Substitutions in a minibinder against a DegV family protein

The target was a DegV family protein from Enterococcaceae, with this sequence: MTKIKIVTDSSCIIDSDRMKDLEINTISLSIMIDGTIYADQNELDKNEFIKMMENSPSLPKTSQPPIGEFIALYDELGKDGSEIISIHLTEKLSGTVNTARQAAQMSQSKVTVVDSDYIDQALGFQVYEAATLAKNGATMDQIVTRIEEVKNKTQLYIGVATLDNLVKGGRIGKLVGAVSGFLNMKVLCQLTNGELEVISKGRGNKTFTKWMSNLEEKLETYSINCLGFSEADGMDISLELKNSIIKVLPELKIPIIRTTPLVATHAGKGAFAVMFYTN

The starting design was a 73-residue minibinder: MEELISQLEDTIMEIHSNAKSLEALGGLIKKDHVSEEYKREFGEQFMSTAGEMLENLSKAAKLVNQIKIKLAQ

Computed backbone of the complex, before any changes:
Amino acid sequence: MTKIKIVTDSSCIIDSDRMKDLEINTISLSIMIDGTIYADQNELDKNEFIKMMENSPSLPKTSQPPIGEFIALYDELGKDGSEIISIHLTEKLSGTVNTARQAAQMSQSKVTVVDSDYIDQALGFQVYEAATLAKNGATMDQIVTRIEEVKNKTQLYIGVATLDNLVKGGRIGKLVGAVSGFLNMKVLCQLTNGELEVISKGRGNKTFTKWMSNLEEKLETYSINCLGFSEADGMDISLELKNSIIKVLPELKIPIIRTTPLVATHAGKGAFAVMFYTN
Amino acid sequence: MEELISQLEDTIMEIHSNAKSLEALGGLIKKDHVSEEYKREFGEQFMSTAGEMLENLSKAAKLVNQIKIKLAQ
């Protein structure tokens, strides 16, 4: 059986309990803040980043990993004859997956590049499943098939205290064109086909709790494989929503994880996401 | 003005990315017993990346000039 190695980017989050005995190679996106360019994964403290961002006179900038770093990683991983699957955040939010595709064409290794249509823990669902299958000797076709199943069974919702960060970072797309009407509102979005869509808005956290009541009705009809929260200094609302879910799904383990500096830059302080996939 | 500064910041990040790519590609060439065909392929990639870096440096210079014009108004 050909060994298959897993590559993803620094926007990927997998709960530590799920990471046991998995081999996952991570390439870092870049963040510029206060005139210094950092590697997202290794050069910034995610627990201190939001304070750092608040103290900055301007919003940080982010950039996809350098193509040369992709080529070098792919060539190193494949030198023993291994194949590589490289799974990345949605092309609608970043050029990362397209850079990976170009690097795959230039690499001496056999590389399969996958657009996850997601980010954060939802990207992590696909990476986790790919790494688990690879460890157990699955073929590339089996891994790609499973990732496509996971993609189609995944939902990602993000609540922001303001759209300001998403707008300034250029990650809102052509969302309805009514952004000016939302600037002082809390906004709930869903990531659908790799793009953010507004599904609710309001002036207070009631916006999120009302939406969660509707989601809970759907959750009761699903067989949940994994569900998790990510937050950018949004622990209080995340805990409130988690406690609501536990009332209807008391056996479900629901981690709340501090998100990466990359995601926090675009989501802004007070943001949270809830992500899950079904069996 | 803020738009021009934002474009300049994006361009600087692209230049930084070009430089990181050249560093990584240079590291691959330093490995022992690389074939002449392999060296030519990486040489082409190196020159392509260096060309992009030069284009981005020129873009940055133009953005600085545009900012100077705005400041004079």

The target site comprised strand residues S30–M32, I37 and K61–S63, loop residue P66, a helical face from I67 to E76, and nearby M106–Q108. All structures and outcomes here were computed, and none was tested experimentally. Each variant was made from, and compared with, the reference, meaning the best design so far. Residues belong to the binder unless assigned to the target.

1. D10Y, M13F and S17V altered helix 1. D10 had formed a salt bridge with target K61, M13 lay across the target's strands, and S17 touched target P66. Predicted affinity decreased sharply relative to the reference. The new residues kept the same packing partners, but the salt bridge disappeared. Lost charge pairing or a poorly fitting phenylalanine ring may have contributed.

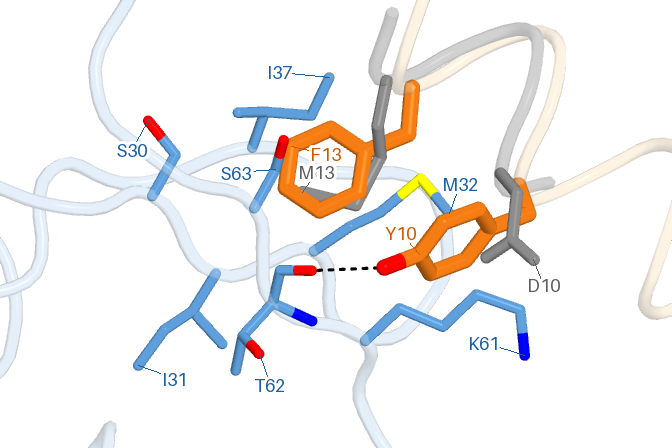
M13F and D10Y near target M32, I37 and K61, with old side chains gray, new ones orange and target residues blue. These views use one predicted model apiece and draw its polar contacts as dashes; the description keeps to bonds found in a majority of the models.

2. S21M and A24H replaced a serine hydrogen-bonded to the backbone of target I67 and G68, and an alanine resting on target G68 and E69. Under these substitutions, predicted binding was far worse. Both new residues touched target I71, the binder shifted, and K31 lost its salt bridge with target E76. The larger side chains probably prevented close approach.

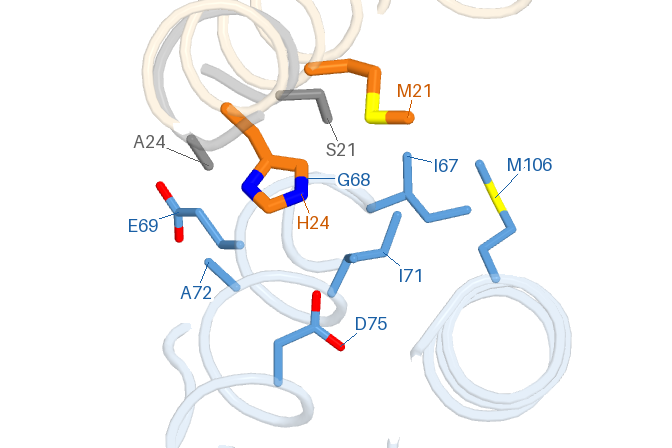
A24H and S21M beside target I67, G68, I71 and A72.

3. E37D, E41K and Q45H altered helix 2. E37 had no stable contact, E41 hydrogen-bonded to target Q108, and Q45 touched target M106 and bonded to its backbone. Computationally, this variant bound more favorably than the reference and replaced it. H45 still touched target M106, but both hydrogen bonds vanished, and neither D37 nor K41 engaged the target consistently. The contacts did not explain the gain.

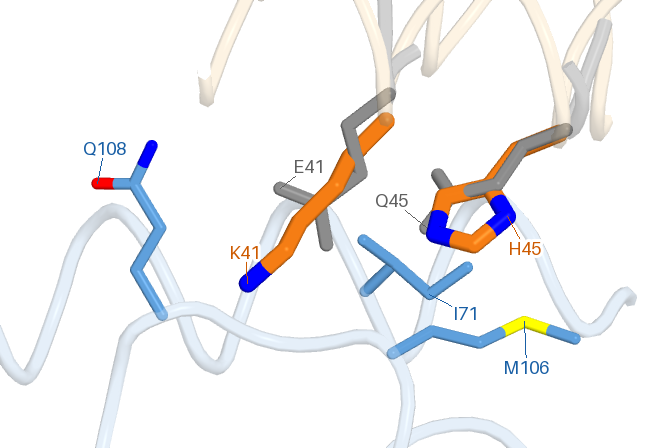
Q45H and E41K near target M106 and Q108.

4. S6A, H16F and Y38F changed residues that respectively hydrogen-bonded to target K61, touched target I37 and touched target Q108. Against the reference, the variant lost heavily on predicted binding. Both phenylalanines kept those partners, but A6 only grazed target K61, and D10 and M13 lost packing against target K61 and I31, respectively. Helix 1 may have loosened from the strands.

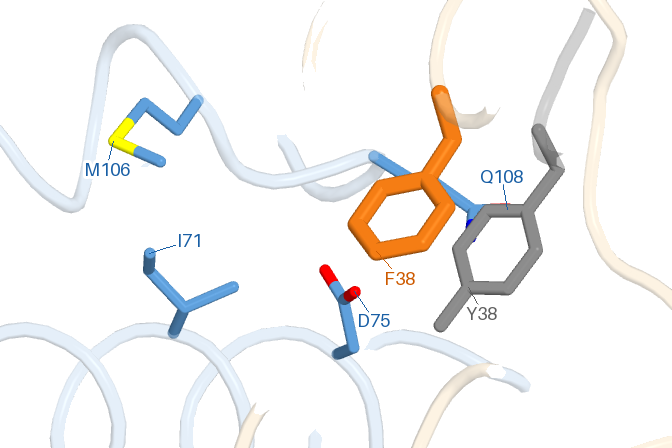
Y38F near target D75 and Q108.

5. S21Q and L25K replaced the backbone-bonding serine and a leucine lying against target I71. The computed effect on binding was strongly unfavorable. Q21 touched target P66 and I67 without serine's hydrogen bonds, and K25 found no lasting partner. A new salt bridge from K20 to target E69 apparently could not compensate.

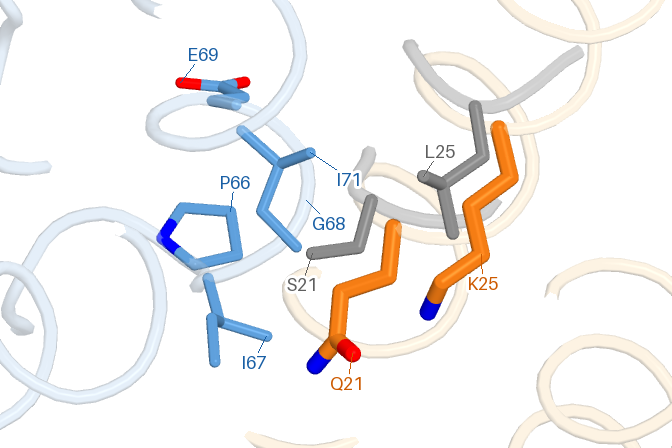
S21Q and L25K beside target P66, I67 and I71.

6. I12A shortened a residue that grazed target I37, while S21Y replaced the serine bonded to target I67 and G68. Predicted affinity fell far below that of the reference. The binder could not be placed reliably, leaving its contacts unknown. Tyrosine was plausibly too large for serine's space.

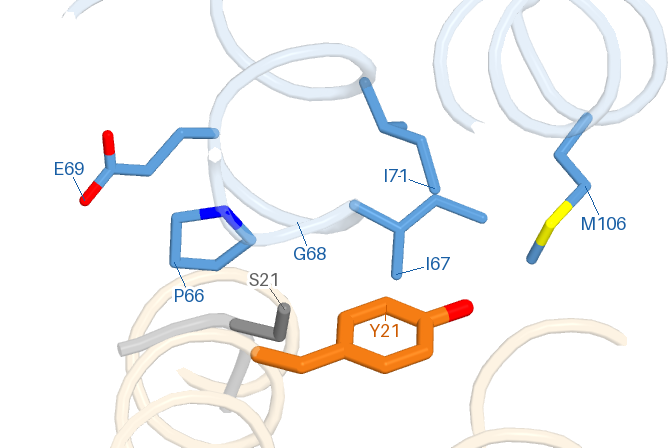
S21Y near target P66, I67 and G68.

7. I12V and S21K changed the same positions, while K31Y replaced the lysine paired with target E76. Under these substitutions, modelled binding was much worse. No dependable arrangement of the complex emerged. Crowding at position 21 and loss of the charge at 31 were both possible causes.

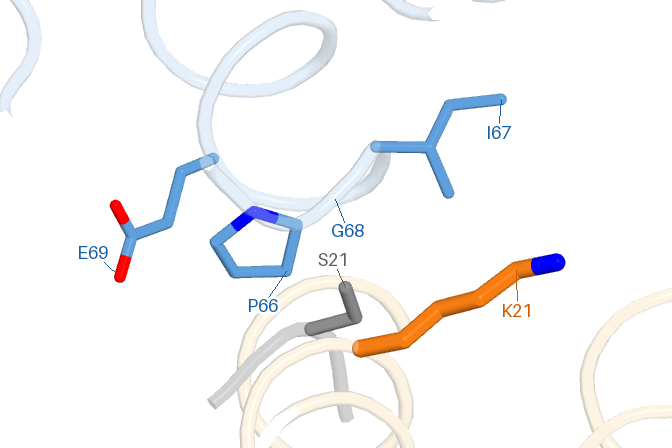
S21K near target I67, G68 and E69.

8. L28Q, S35N and H45Q changed a leucine touching target A72, a loop serine without a stable partner, and the histidine against target M106. Computationally, this variant bound comparably to the reference, which was retained. Q28 still touched target A72, N35 grazed target Q108, and Q45 met target I71 and M106. Largely preserved packing probably accounted for the tie.

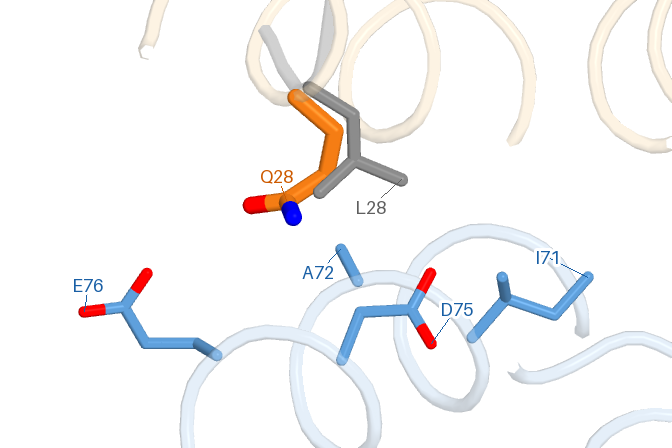
L28Q beside target I71, A72 and D75.

9. E9D, K20W and L28K replaced residues lying respectively against target M32 and K61, target P66, and target A72. Against the reference, the variant lost badly on predicted binding. D9 kept its partners, K28 moved to target D75, and W20 added contact with target A39 and a hydrogen bond to target E69. However, M13 and S17 lost some packing, and S21 lost its bond to target I67, suggesting that helix 1 sat less well.

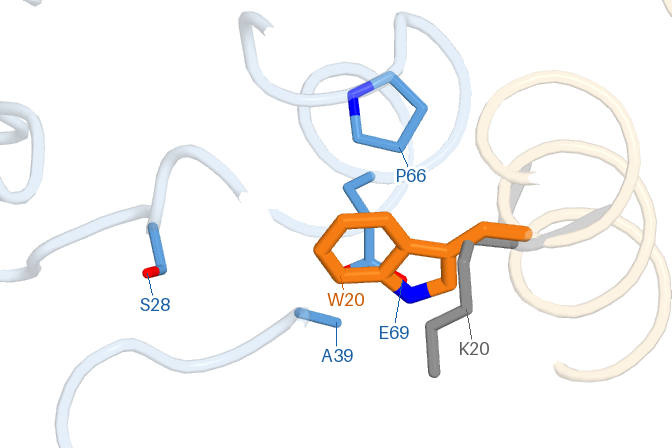
K20W near target A39, P66 and E69.

10. M13W and Y38I replaced the methionine spanning the target's strands and the tyrosine against target Q108. The computed effect on binding was highly unfavorable. Both positions kept their partners, but S6 lost its hydrogen bond to target K61, and D10 its packing there. As in variant 1, a rigid ring may have fitted less well than flexible methionine, although neither variant isolated position 13.

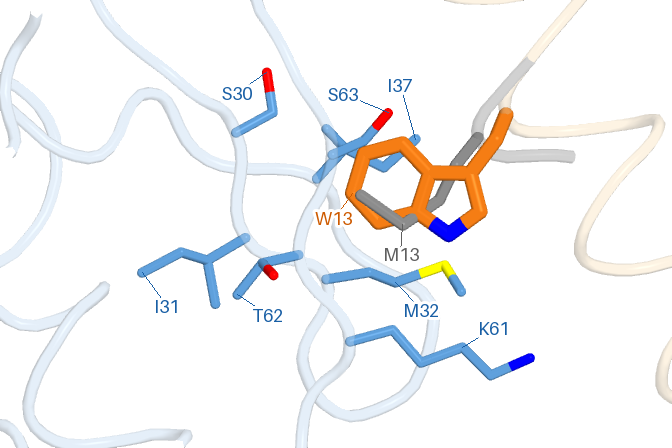
M13W among target S30–M32, I37 and K61–S63.

11. S6T and S17D replaced serines that respectively hydrogen-bonded to target K61 and touched target P66. Predicted affinity decreased relative to the reference. D17 added a hydrogen bond to target S63, but T6 scarcely reached target K61, and D10 stopped packing against it. Stripping water from the charged aspartate may have cost more than its new bond returned.

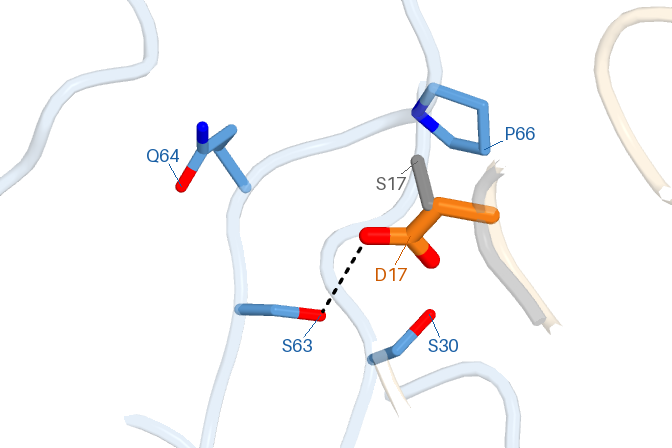
S17D near target S63 and P66.

12. F42R alone replaced a helix 2 phenylalanine that had no consistent target contact. Under F42R, predicted binding was better, and this variant became the reference. R42 lay against target I71, formed a salt bridge with target D75 and hydrogen-bonded to the backbone of target M106. Arginine's long stem and charged tip apparently suited this mixed surface, outweighing packing lost by D10, S17 and L25.

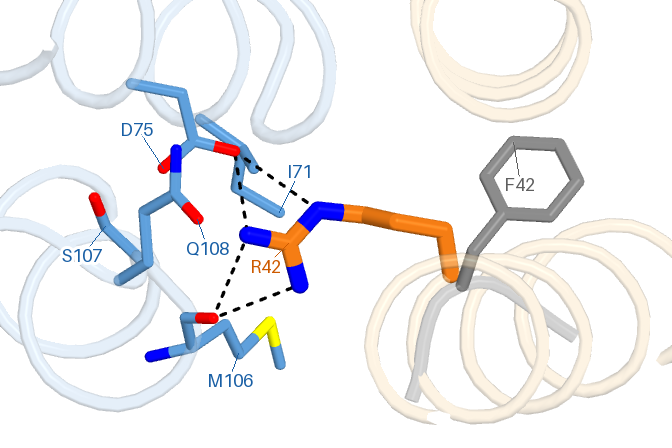
F42R near target I71, D75 and M106.

13. S6E and L28M replaced the serine bonded to target K61 and the leucine now touching target I71 and A72. Computationally, this variant bound about as well as the reference and was not carried forward. M28 kept both partners, while E6 touched target K61 without the hydrogen bond. That bond therefore seemed dispensable here.

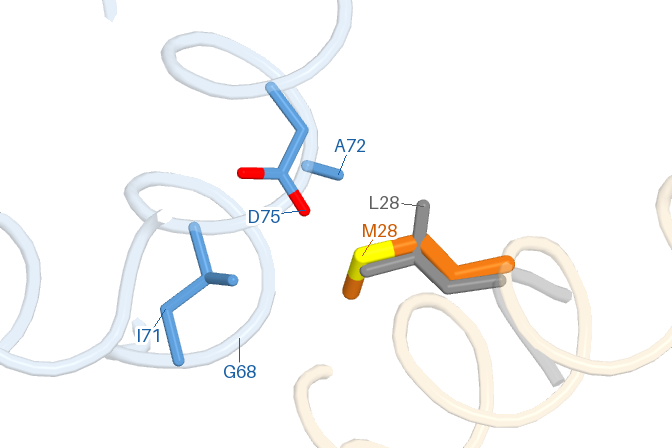
L28M beside target I71 and A72.

14. K20W and H45Q replaced the lysine against target P66 and E69 and the histidine against target M106. Against the reference, the pair lost by a wide margin on predicted binding. W20 again reached target A39 and bonded to target E69, and Q45 kept its packing, so the contacts offered no clear explanation. Tryptophan was the likelier cause, given variants 8 and 9.

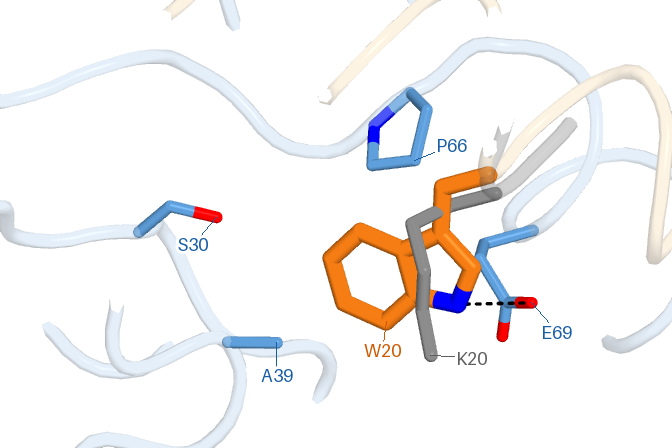
K20W beside target S30, A39, P66 and E69.

15. H45Q and T49I replaced the histidine on target M106 and a threonine with no stable contact. The computed effect on binding was favorable, and both were kept. Q45 added a hydrogen bond to the backbone of target M106, I49 brushed target I67, and L25 regained contact with target I71. Isoleucine may have helped position glutamine, which lacked that bond in variants 8 and 14, but their contributions were not separated.

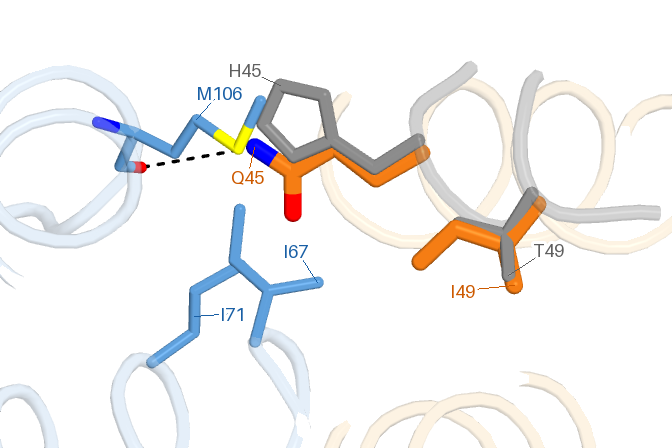
H45Q and T49I near target I67, I71 and M106.

Variant 15 was the best design overall, with a confidently modelled interface and far better predicted binding than the start. It carried E37D, E41K, F42R and T49I, with position 45 restored to glutamine.

Final sequence: MEELISQLEDTIMEIHSNAKSLEALGGLIKKDHVSEDYKRKRGEQFMSIAGEMLENLSKAAKLVNQIKIKLAQ

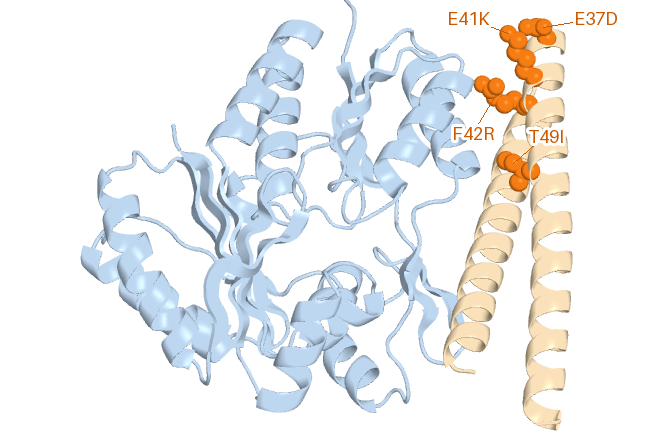
The final complex, with the target pale blue, the binder pale orange and side chains differing from the start as orange spheres.

On helix 1, the predictions favored flexible, nonpolar M13 across the target's strands, acidic D10 beside target K61, and small residues at 21 and 24, with S21 bonding to the backbone of target I67 and G68. L25 and L28 covered target I71 and A72, and loop residue K31 paired with target E76. Positions 6 and 28 tolerated some change. On helix 2, the clearest preference was for arginine at 42, reaching target I71, D75 and M106, accompanied by Y38 against target D75 and Q108 and by Q45 bonding to the backbone of target M106. The predictions disfavored designs with larger residues at 21, aromatic rings at 13, tryptophan at 20 or aspartate at 17, although each was tried only alongside other substitutions.